User: What surface does this minibinder cover on its target, an HPt domain-containing protein from Actinomycetes?

Target: MTDNHRPERSGPSGRVCPSVLWALADQVGEGEAAAFMDRFIGLWPQRCHRLHRAVNQHDAEAGLDAALSLSTAASMVGASSLGALASRLHEGISSASTPGAWRDVVAMLDELDQLGNETISDIDRLRRSLMSADEKGHG

Starting binder: MKITEKEVEELIELVANPKDEKERKEIAKLLKKLIKYYFEDMAENSELKKEAKLILKYFDHGPGHGEFSEDGQDNIILFLKRLLKEIKK

Modelled complex:
Amino acid sequence: MTDNHRPERSGPSGRVCPSVLWALADQVGEGEAAAFMDRFIGLWPQRCHRLHRAVNQHDAEAGLDAALSLSTAASMVGASSLGALASRLHEGISSASTPGAWRDVVAMLDELDQLGNETISDIDRLRRSLMSADEKGHG
Amino acid sequence: MKITEKEVEELIELVANPKDEKERKEIAKLLKKLIKYYFEDMAENSELKKEAKLILKYFDHGPGHGEFSEDGQDNIILFLKRLLKEIKK
């Protein structure tokens, strides 16, 4: 009986909060929660491309829409770090009135790509953990 | 006037397959009405209430007044499925 697998607490640097996902599964069922997690993973390239296109074209209207949609989805899966970045993008786009301001927003896109890919990996791990626990609980 | 399980189920289908711009605007009106009706019944600081605020913001300040991107449709559908579970309580 070793406790080598003690999970760390969700801290300020935690990318995904497991308790949000477990609450979602409790509310809508593990099947629906897993399906949303799969669609979040599958839609990530589209969300990423939407933000890149809008920011590189200085299209504030499209960028604000894409950032708000990402912030909403991130909230639903417990992806707090990605949600915070989406909020920063929304704020930056809202304030962008000069080429220099847009350059600062463009600079956030590398962080978006990296954090998004890391978040997808975390969600995939949690999804597998959810399905594994379900099989053990009820066979 | 209370909103029934059947009405929420119909709204889920409308969000998934809107026919035209008029129907999209009607969906936005119905969704706003639904959220406002249940808003005070939602627990303070609940995830559902946070999501409700984000969806209202999306419809009020987004481009195209009720236009749905593919990823935006998914957000709204999941919210409605969560709300449907609350109505059944």
């Amino acid at each position: 009986m070793t406790d080598n697998h003690r999970p760390e607490r969700s801290g300020p640097s935690g990318r995904v909060c497991p308790s949000v996902l477990w609450a979602l599964a409790d509310q809508v069922g593990e099947g629906e929660a897993a399906a949303f997690m799969d669609r979040f993973i599958g839609l990530w390239p589209q969300r990423c491309h939407r933000l890149h296109r809008a920011v590189n074209q200085h299209d504030a209207e499209a960028g604000l829409d894409a950032a708000l949609s990402l912030s909403t989805a991130a909230s639903m899966v417990g992806a707090s770090s990605l949600g915070a970045l989406a909020s920063r993008l929304h704020e930056g786009i809202s304030s962008a009135s000069t080429p220099g301001a847009w350059r600062d927003v463009v600079a956030m896109l590398d962080e978006l790509d990296q954090l998004g890919n890391e978040t997808i990996s975390d969600i995939d791990r949690l999804r597998r953990s959810l399905m594994s626990a379900d099989e053990k609980g009820h066979g | 006037m209370k909103i029934t399980e059947k009405e929420v189920e119909e709204l889920i289908e409308l969000v998934a397959n809107p026919k035209d711009e008029k129907e999209r605007k009607e969906i936005a009106k119905l969704l706003k009405k639904l959220i406002k009706y249940y808003f005070e019944d939602m627990a303070e600081n609940s995830e559902l209430k946070k999501e409700a605020k984000l969806i209202l913001k999306y419809f009020d300040h987004g481009p195209g007044h009720g236009e749905f991107s593919e990823d935006g449709q998914d957000n709204i559908i999941l919210f409605l499925k969560r709300l449907l579970k609350e109505i059944k309580k």

Model: It covers a helical face with a largely nonpolar center, formed by target L24, F36, T72, A73 and M76. Around it lie the target's basic R39, R47 and R50 and acidic E32, E61 and D65. The binder meets this face with helices 3 and 4 and the loop between them. All structures and binding effects here come from computation, not measurement.

User: Binder D71, on helix 4, forms salt bridges with target R47 and R50 and a hydrogen bond with target S69. Rate D71Y: helps, hurts, or neutral?

Model: It helps predicted binding greatly. Y71 lies against target Q46, R47 and R50, with a backbone hydrogen bond to R47, while binder S69 gains a hydrogen bond to target D65. A ring resting on those long side chains probably outweighs the lost salt bridges. This becomes the working design, the basis for the next step.

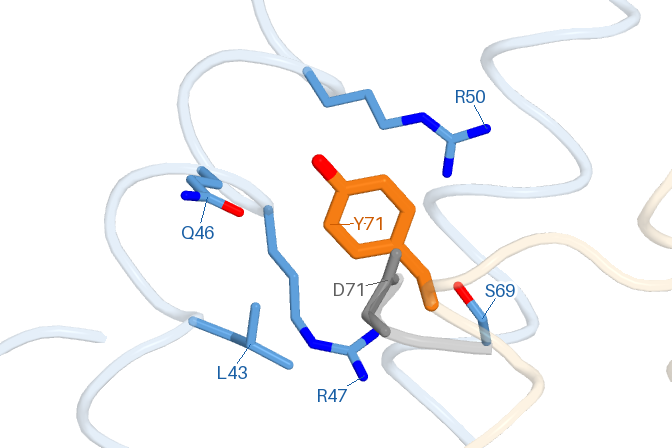
D71Y is shown with target Q46, R47 and R50, with the old side chain gray, the new one orange and target residues blue. The close-ups each come from a single predicted structure, whose polar contacts are dashed; the text counts only contacts that most of the models share.

User: Binder G62, in the loop, grazes target L64, D65 and L68, and binder L78, on helix 4, sits against target L24, F36 and M76. If G62L/L78Q were made, would binding suffer?

Model: Yes, predicted binding would suffer, so both are dropped. L62 only brushes target D65, and Q78 lies against target F36 and R39. A polar amide may suit the nonpolar center poorly, though either mutation could be responsible.

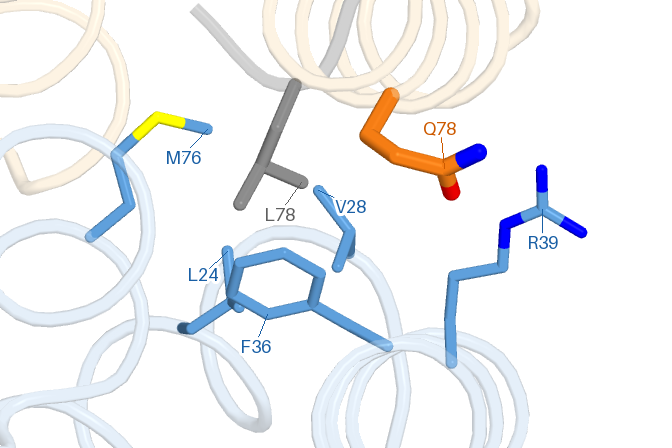
L78Q is shown with target L24, F36, R39 and M76.

User: The binder's loop residue S69 hydrogen-bonds to target D65, and its K85, on helix 4, touches target Q27. Does S69E/K85R leave binding better or worse than the working design?

Model: Far worse, by prediction. E69 trades the hydrogen bond for a salt bridge with target R50, and R85 adds a bond to the backbone of target Q27. Losing serine's short link may matter, but this step doesn't isolate it.

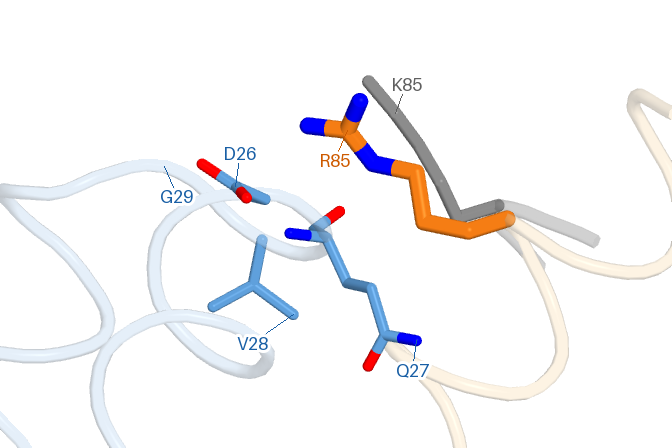
K85R is shown with target D26, Q27 and V28.

User: Binder L54, on helix 3, lightly touches target T72 and S75. Rate L54P: helps, hurts, or neutral?

Model: It hurts badly in the model. P54 still grazes target T72, but binder E51 loses target M76. Proline lacks the backbone hydrogen that a helix relies on, so it probably distorts helix 3.

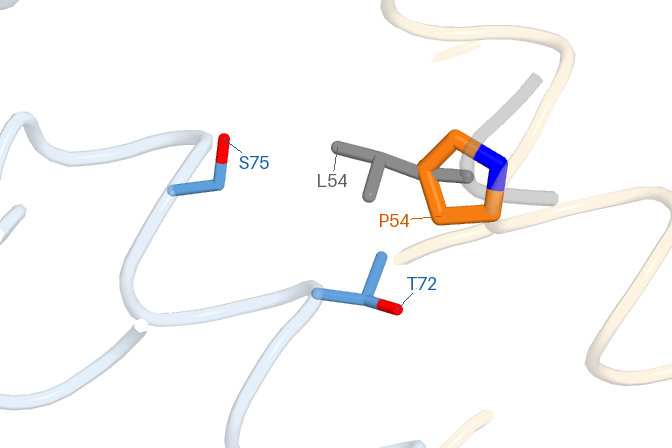
L54P is shown with target T72 and S75.

User: Binder E47, also on helix 3, skims target A23 and Q27. Would binding suffer with E47W?

Model: No, it is predicted to hold steady, so the working design stands. W47 rests on target V20 and Q27, and binder K85 reaches target V28. This extra contact at the rim seems to add little.

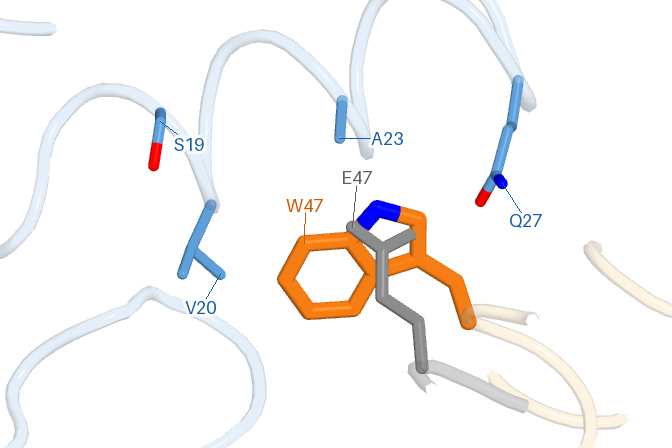
E47W is shown with target V20, A23 and Q27.

User: Binder D74, on helix 4, forms a salt bridge with target R39. Changing it together with E47, does E47Q/D74E leave binding better or worse?

Model: Neither; computed binding looks about equal, and the pair isn't kept. Q47 hydrogen-bonds to target S75, while E74 preserves the salt bridge, probably because the flexible arginine accommodates either acid.

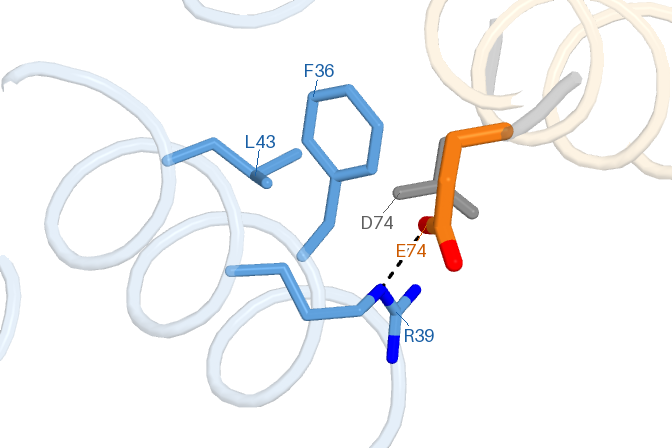
D74E is shown with target F36, R39 and L43.

User: Binder N75, on helix 4, hydrogen-bonds to the backbone of target S69 and nestles against target T72, A73 and M76. How does N75L rate?

Model: It hurts predicted binding severely. L75 keeps those three neighbors and adds target F36, but loses the hydrogen bond. That suggests a precise polar anchor is worth more here than extra nonpolar contact.

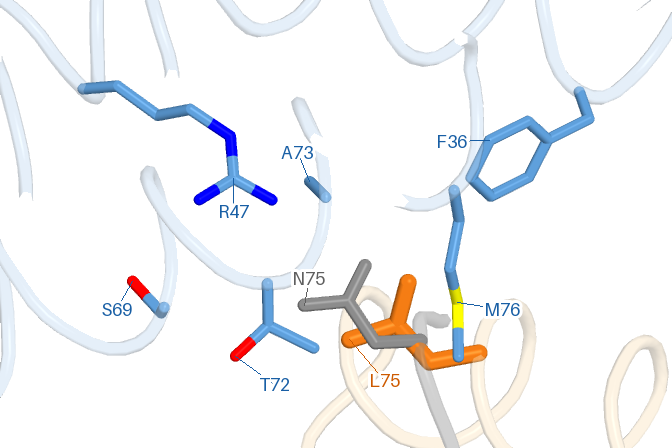
N75L is shown with target F36, S69, T72, A73 and M76.

User: If that same asparagine became aspartate, N75D, would binding suffer?

Model: Yes, predicted binding would suffer greatly, and the binder can't be placed reliably. Aspartate has nearly the same shape, but cannot donate a hydrogen bond to a backbone carbonyl, and would probably bury a charge.

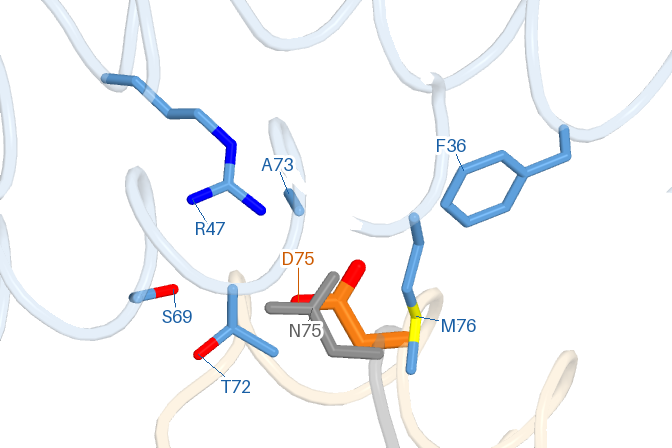
N75D is shown with target S69, T72, A73 and M76.

User: Binder L54 grazes target T72 and S75, binder D74 pairs with target R39, and binder N75 bonds to target S69. Is L54V/D74K/N75D better or worse?

Model: Far worse in the prediction, with no dependable bound arrangement. Lysine might repel target R39, but N75D alone is already very damaging, so the other mutations can't be judged.

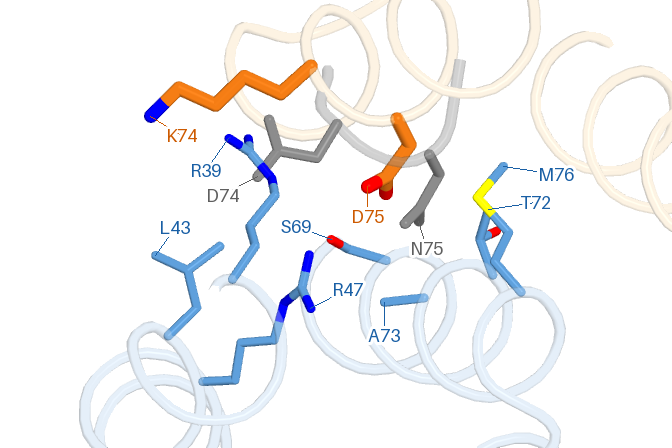
N75D and D74K are shown with target R39, S69 and T72.

User: Binder R82, on helix 4, touches target L24 and hydrogen-bonds to target Q27. Rate a change there alongside D74 and N75: D74L/N75D/R82L.

Model: It hurts modelled binding heavily, and again the contacts are too uncertain to describe. The leucines remove two polar groups, but N75D could explain the loss by itself.

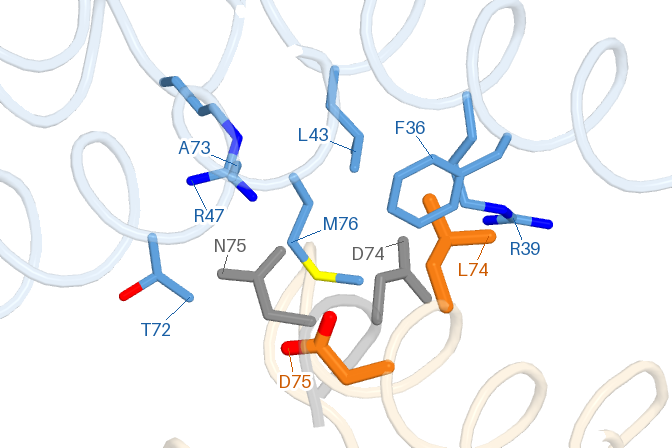
N75D and D74L are shown with target F36, R39 and T72.

User: Binder S69, N75 and R82 hydrogen-bond to target D65, S69 and Q27, respectively. Would binding suffer with S69K/N75V/R82H?

Model: Yes, a large loss is predicted. K69 has no stable partner, V75 meets target F36, A73 and M76 without the backbone bond, and H82 keeps a bond to target Q27. Binder Y58 also loses its hydrogen bond to target D65. This fits a need for asparagine at 75, though the losses at D65 may contribute.

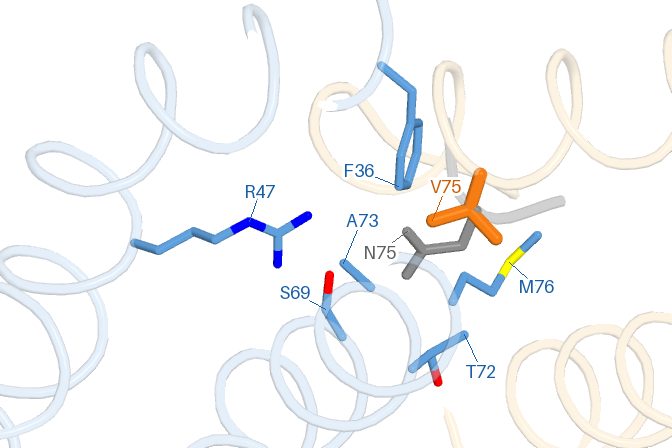
N75V is shown with target F36, S69, A73 and M76.

User: On helix 3, binder E51 touches target M76 and binder K57 touches target L68, while binder G62 skims target L64, D65 and L68. Tell me whether E51N/K57R/G62M leaves binding better or worse.

Model: Better, by prediction, and all three join D71Y in the working design. N51 and R57 keep the same partners, and M62 settles against target D65. Binder E47 and H61 also gain contact with target V20 and L68, respectively. Fuller coverage may explain the gain, but no single mutation can be credited.

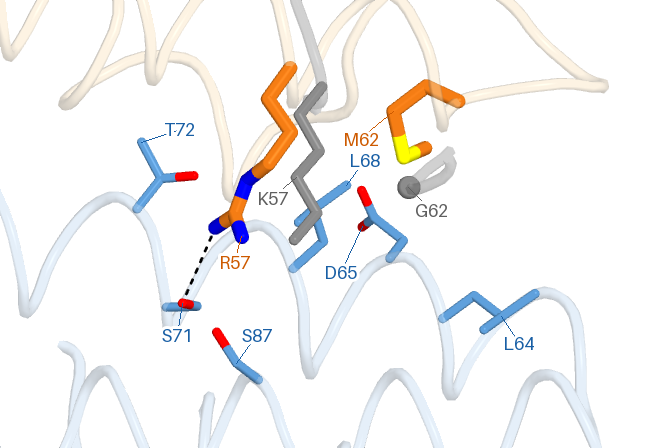
K57R and G62M are shown with target L64, D65 and L68.

User: Binder I77, on helix 4, makes no lasting contact with the target. Rate I77V: helps, hurts, or neutral?

Model: Neutral in the model, and it isn't adopted. V77 also stays clear of the target, so trimming one carbon probably matters little.

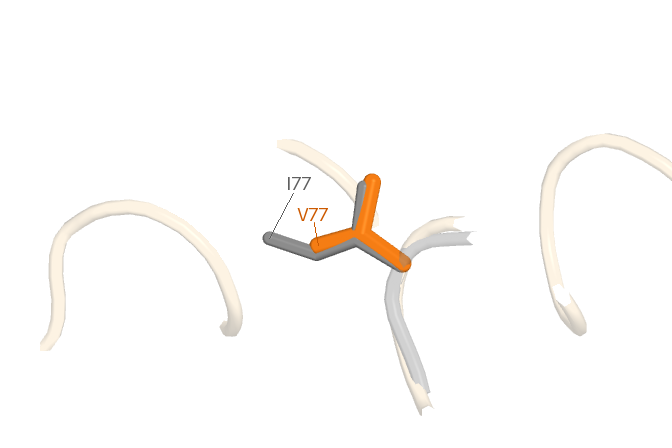
I77V is shown, with no target residue near enough to draw.

User: Binder L78 rests on target L24, F36 and M76, and binder K85 on target Q27 and V28. If L78W/K85E were made, would binding suffer?

Model: No, it is expected to hold steady, and the working design is unchanged. W78 lies against target A35, F36 and R39, while E85 retains only target V28. Contacts elsewhere both form and break, and these changes may cancel.

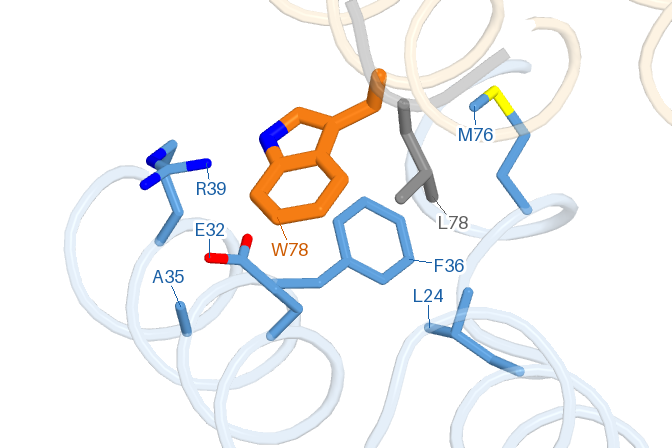
L78W is shown with target A35, F36 and R39.

User: Binder E47 now touches target V20. Does E47L leave binding better or worse?

Model: Far worse, as computed. L47 only brushes target V20 and A23, and binder M62 loses target D65. These small changes don't readily explain so large a drop.

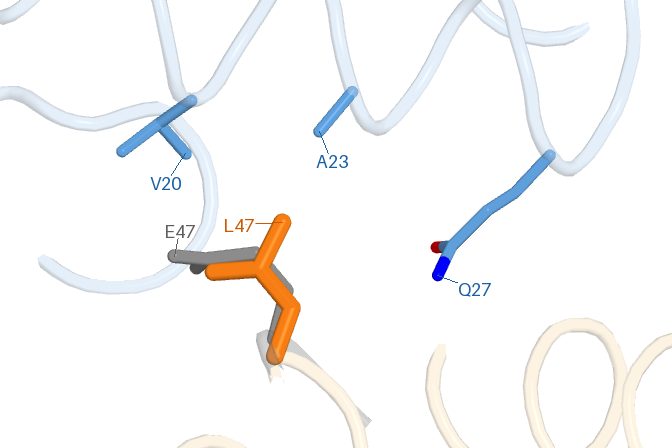
E47L is shown with target V20, A23 and Q27.

User: With binder E47 against target V20, how does E47W rate in the current working design?

Model: Neutral for predicted binding, so E47 stays. This time W47 lies on target L24 and M76 and hydrogen-bonds to the M76 backbone, while binder N51 bonds to target S75. Binder R82 loses target L24, which may offset the gains.

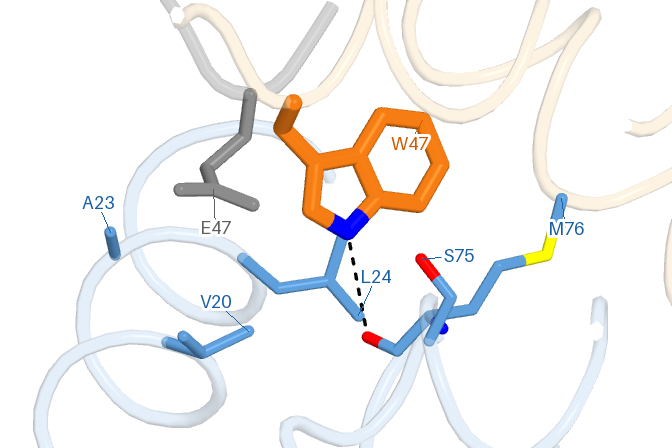
E47W is shown with target L24, S75 and M76.

User: On helix 3, binder K50 has no stable partner, while binder Y58 bonds to target D65 and touches target L68 and S69. Binder R82 meets target L24 and Q27. Would binding suffer with K50R/Y58E/R82L?

Model: Yes, predicted binding would fall sharply. R50 bonds to the target backbone at S75 and M76, but E58 puts a negative charge beside target D65. L82 touches target L24, Q27 and V28 without the hydrogen bond to Q27. Repulsion is a plausible cause, though it isn't isolated.

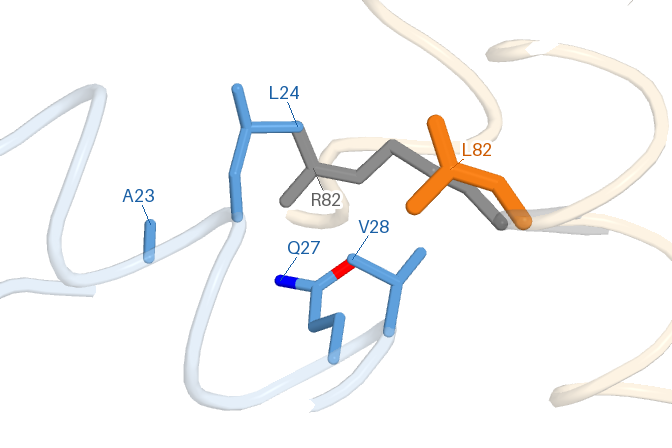
R82L is shown with target L24, Q27 and V28.

User: Binder E47 touches target V20, and binder E67, in the loop, has no persistent target contact. Is E47W/E67K better or worse than the working design?

Model: Better in the prediction, and both are kept. W47 again meets target L24 and M76 with its bond to the M76 backbone, and K67 finds no regular partner. Since E47W alone is neutral, E67K appears to make the difference, by itself or with the tryptophan. The contacts don't explain why; a more positive loop may suit the acidic patch at target E61 and D65.

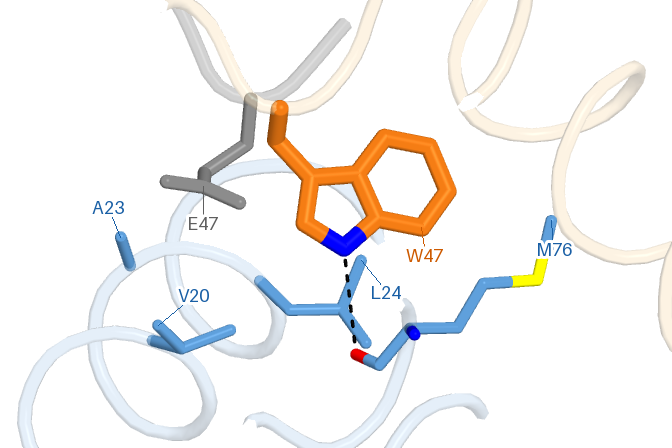
E47W is shown with target V20, L24 and M76.

User: Binder L54 rests on target T72, while binder L30, on helix 2, and E86, on helix 4, don't consistently reach the target. Rate L30E/L54P/E86D.

Model: It hurts predicted binding. P54 still touches target T72, and E30 and D86 remain off the interface, but binder W47 and N51 lose their hydrogen bonds to the target. As with L54P alone, a disturbed helix 3 is likely, although the other mutations may contribute.

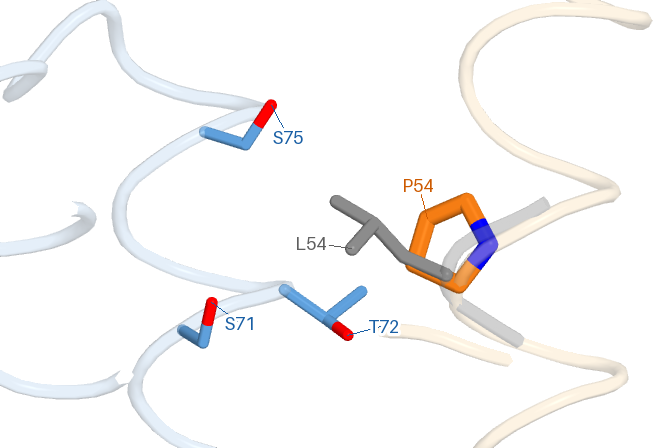
L54P is shown with target S71, T72 and S75.

User: Which design comes out best overall?

Model: The one carrying E47W/E51N/K57R/G62M/E67K/D71Y. It is predicted to bind far better than the starting binder, and its interface is modelled with confidence.

Final binder: MKITEKEVEELIELVANPKDEKERKEIAKLLKKLIKYYFEDMAENSWLKKNAKLILRYFDHMPGHGKFSEYGQDNIILFLKRLLKEIKK

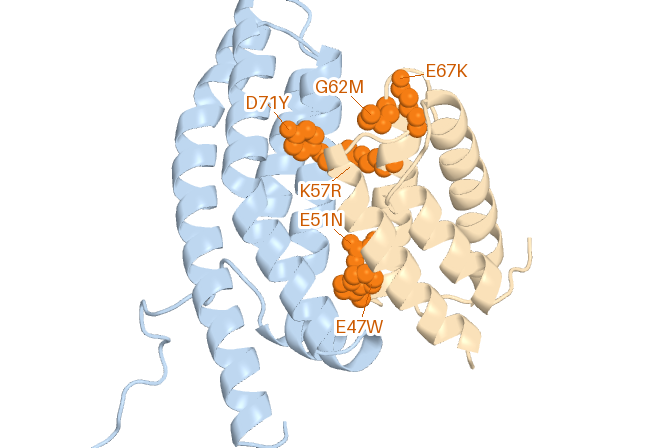
The whole final complex is shown with the target pale blue, the binder pale orange and the side chains that differ from the start as orange spheres.

User: What does this target want from a binder?

Model: The predictions favor asparagine at binder position 75, bonding to the backbone of target S69, and tyrosine at 71, lying across target Q46, R47 and R50. Single mutations support both. The favored design also covers target L24, F36, T72 and M76 with the binder's nonpolar W47, L54 and L78, although tryptophan at 47 brings no predicted gain alone.

With less direct support, the predictions favor hydrogen-bond donors at binder 58 and 69 facing target D65, an acid at 74 facing target R39, and arginine at 82 beside target Q27. Binder N51, R57 and M62 help as a group, and K67 helps alongside W47.

They disfavor leucine or aspartate at binder 75, proline at 54 and leucine at 47. Valine at 75, an acid at 58, a charge at 69 and glutamine at 78 also look risky, though each appears only alongside other mutations.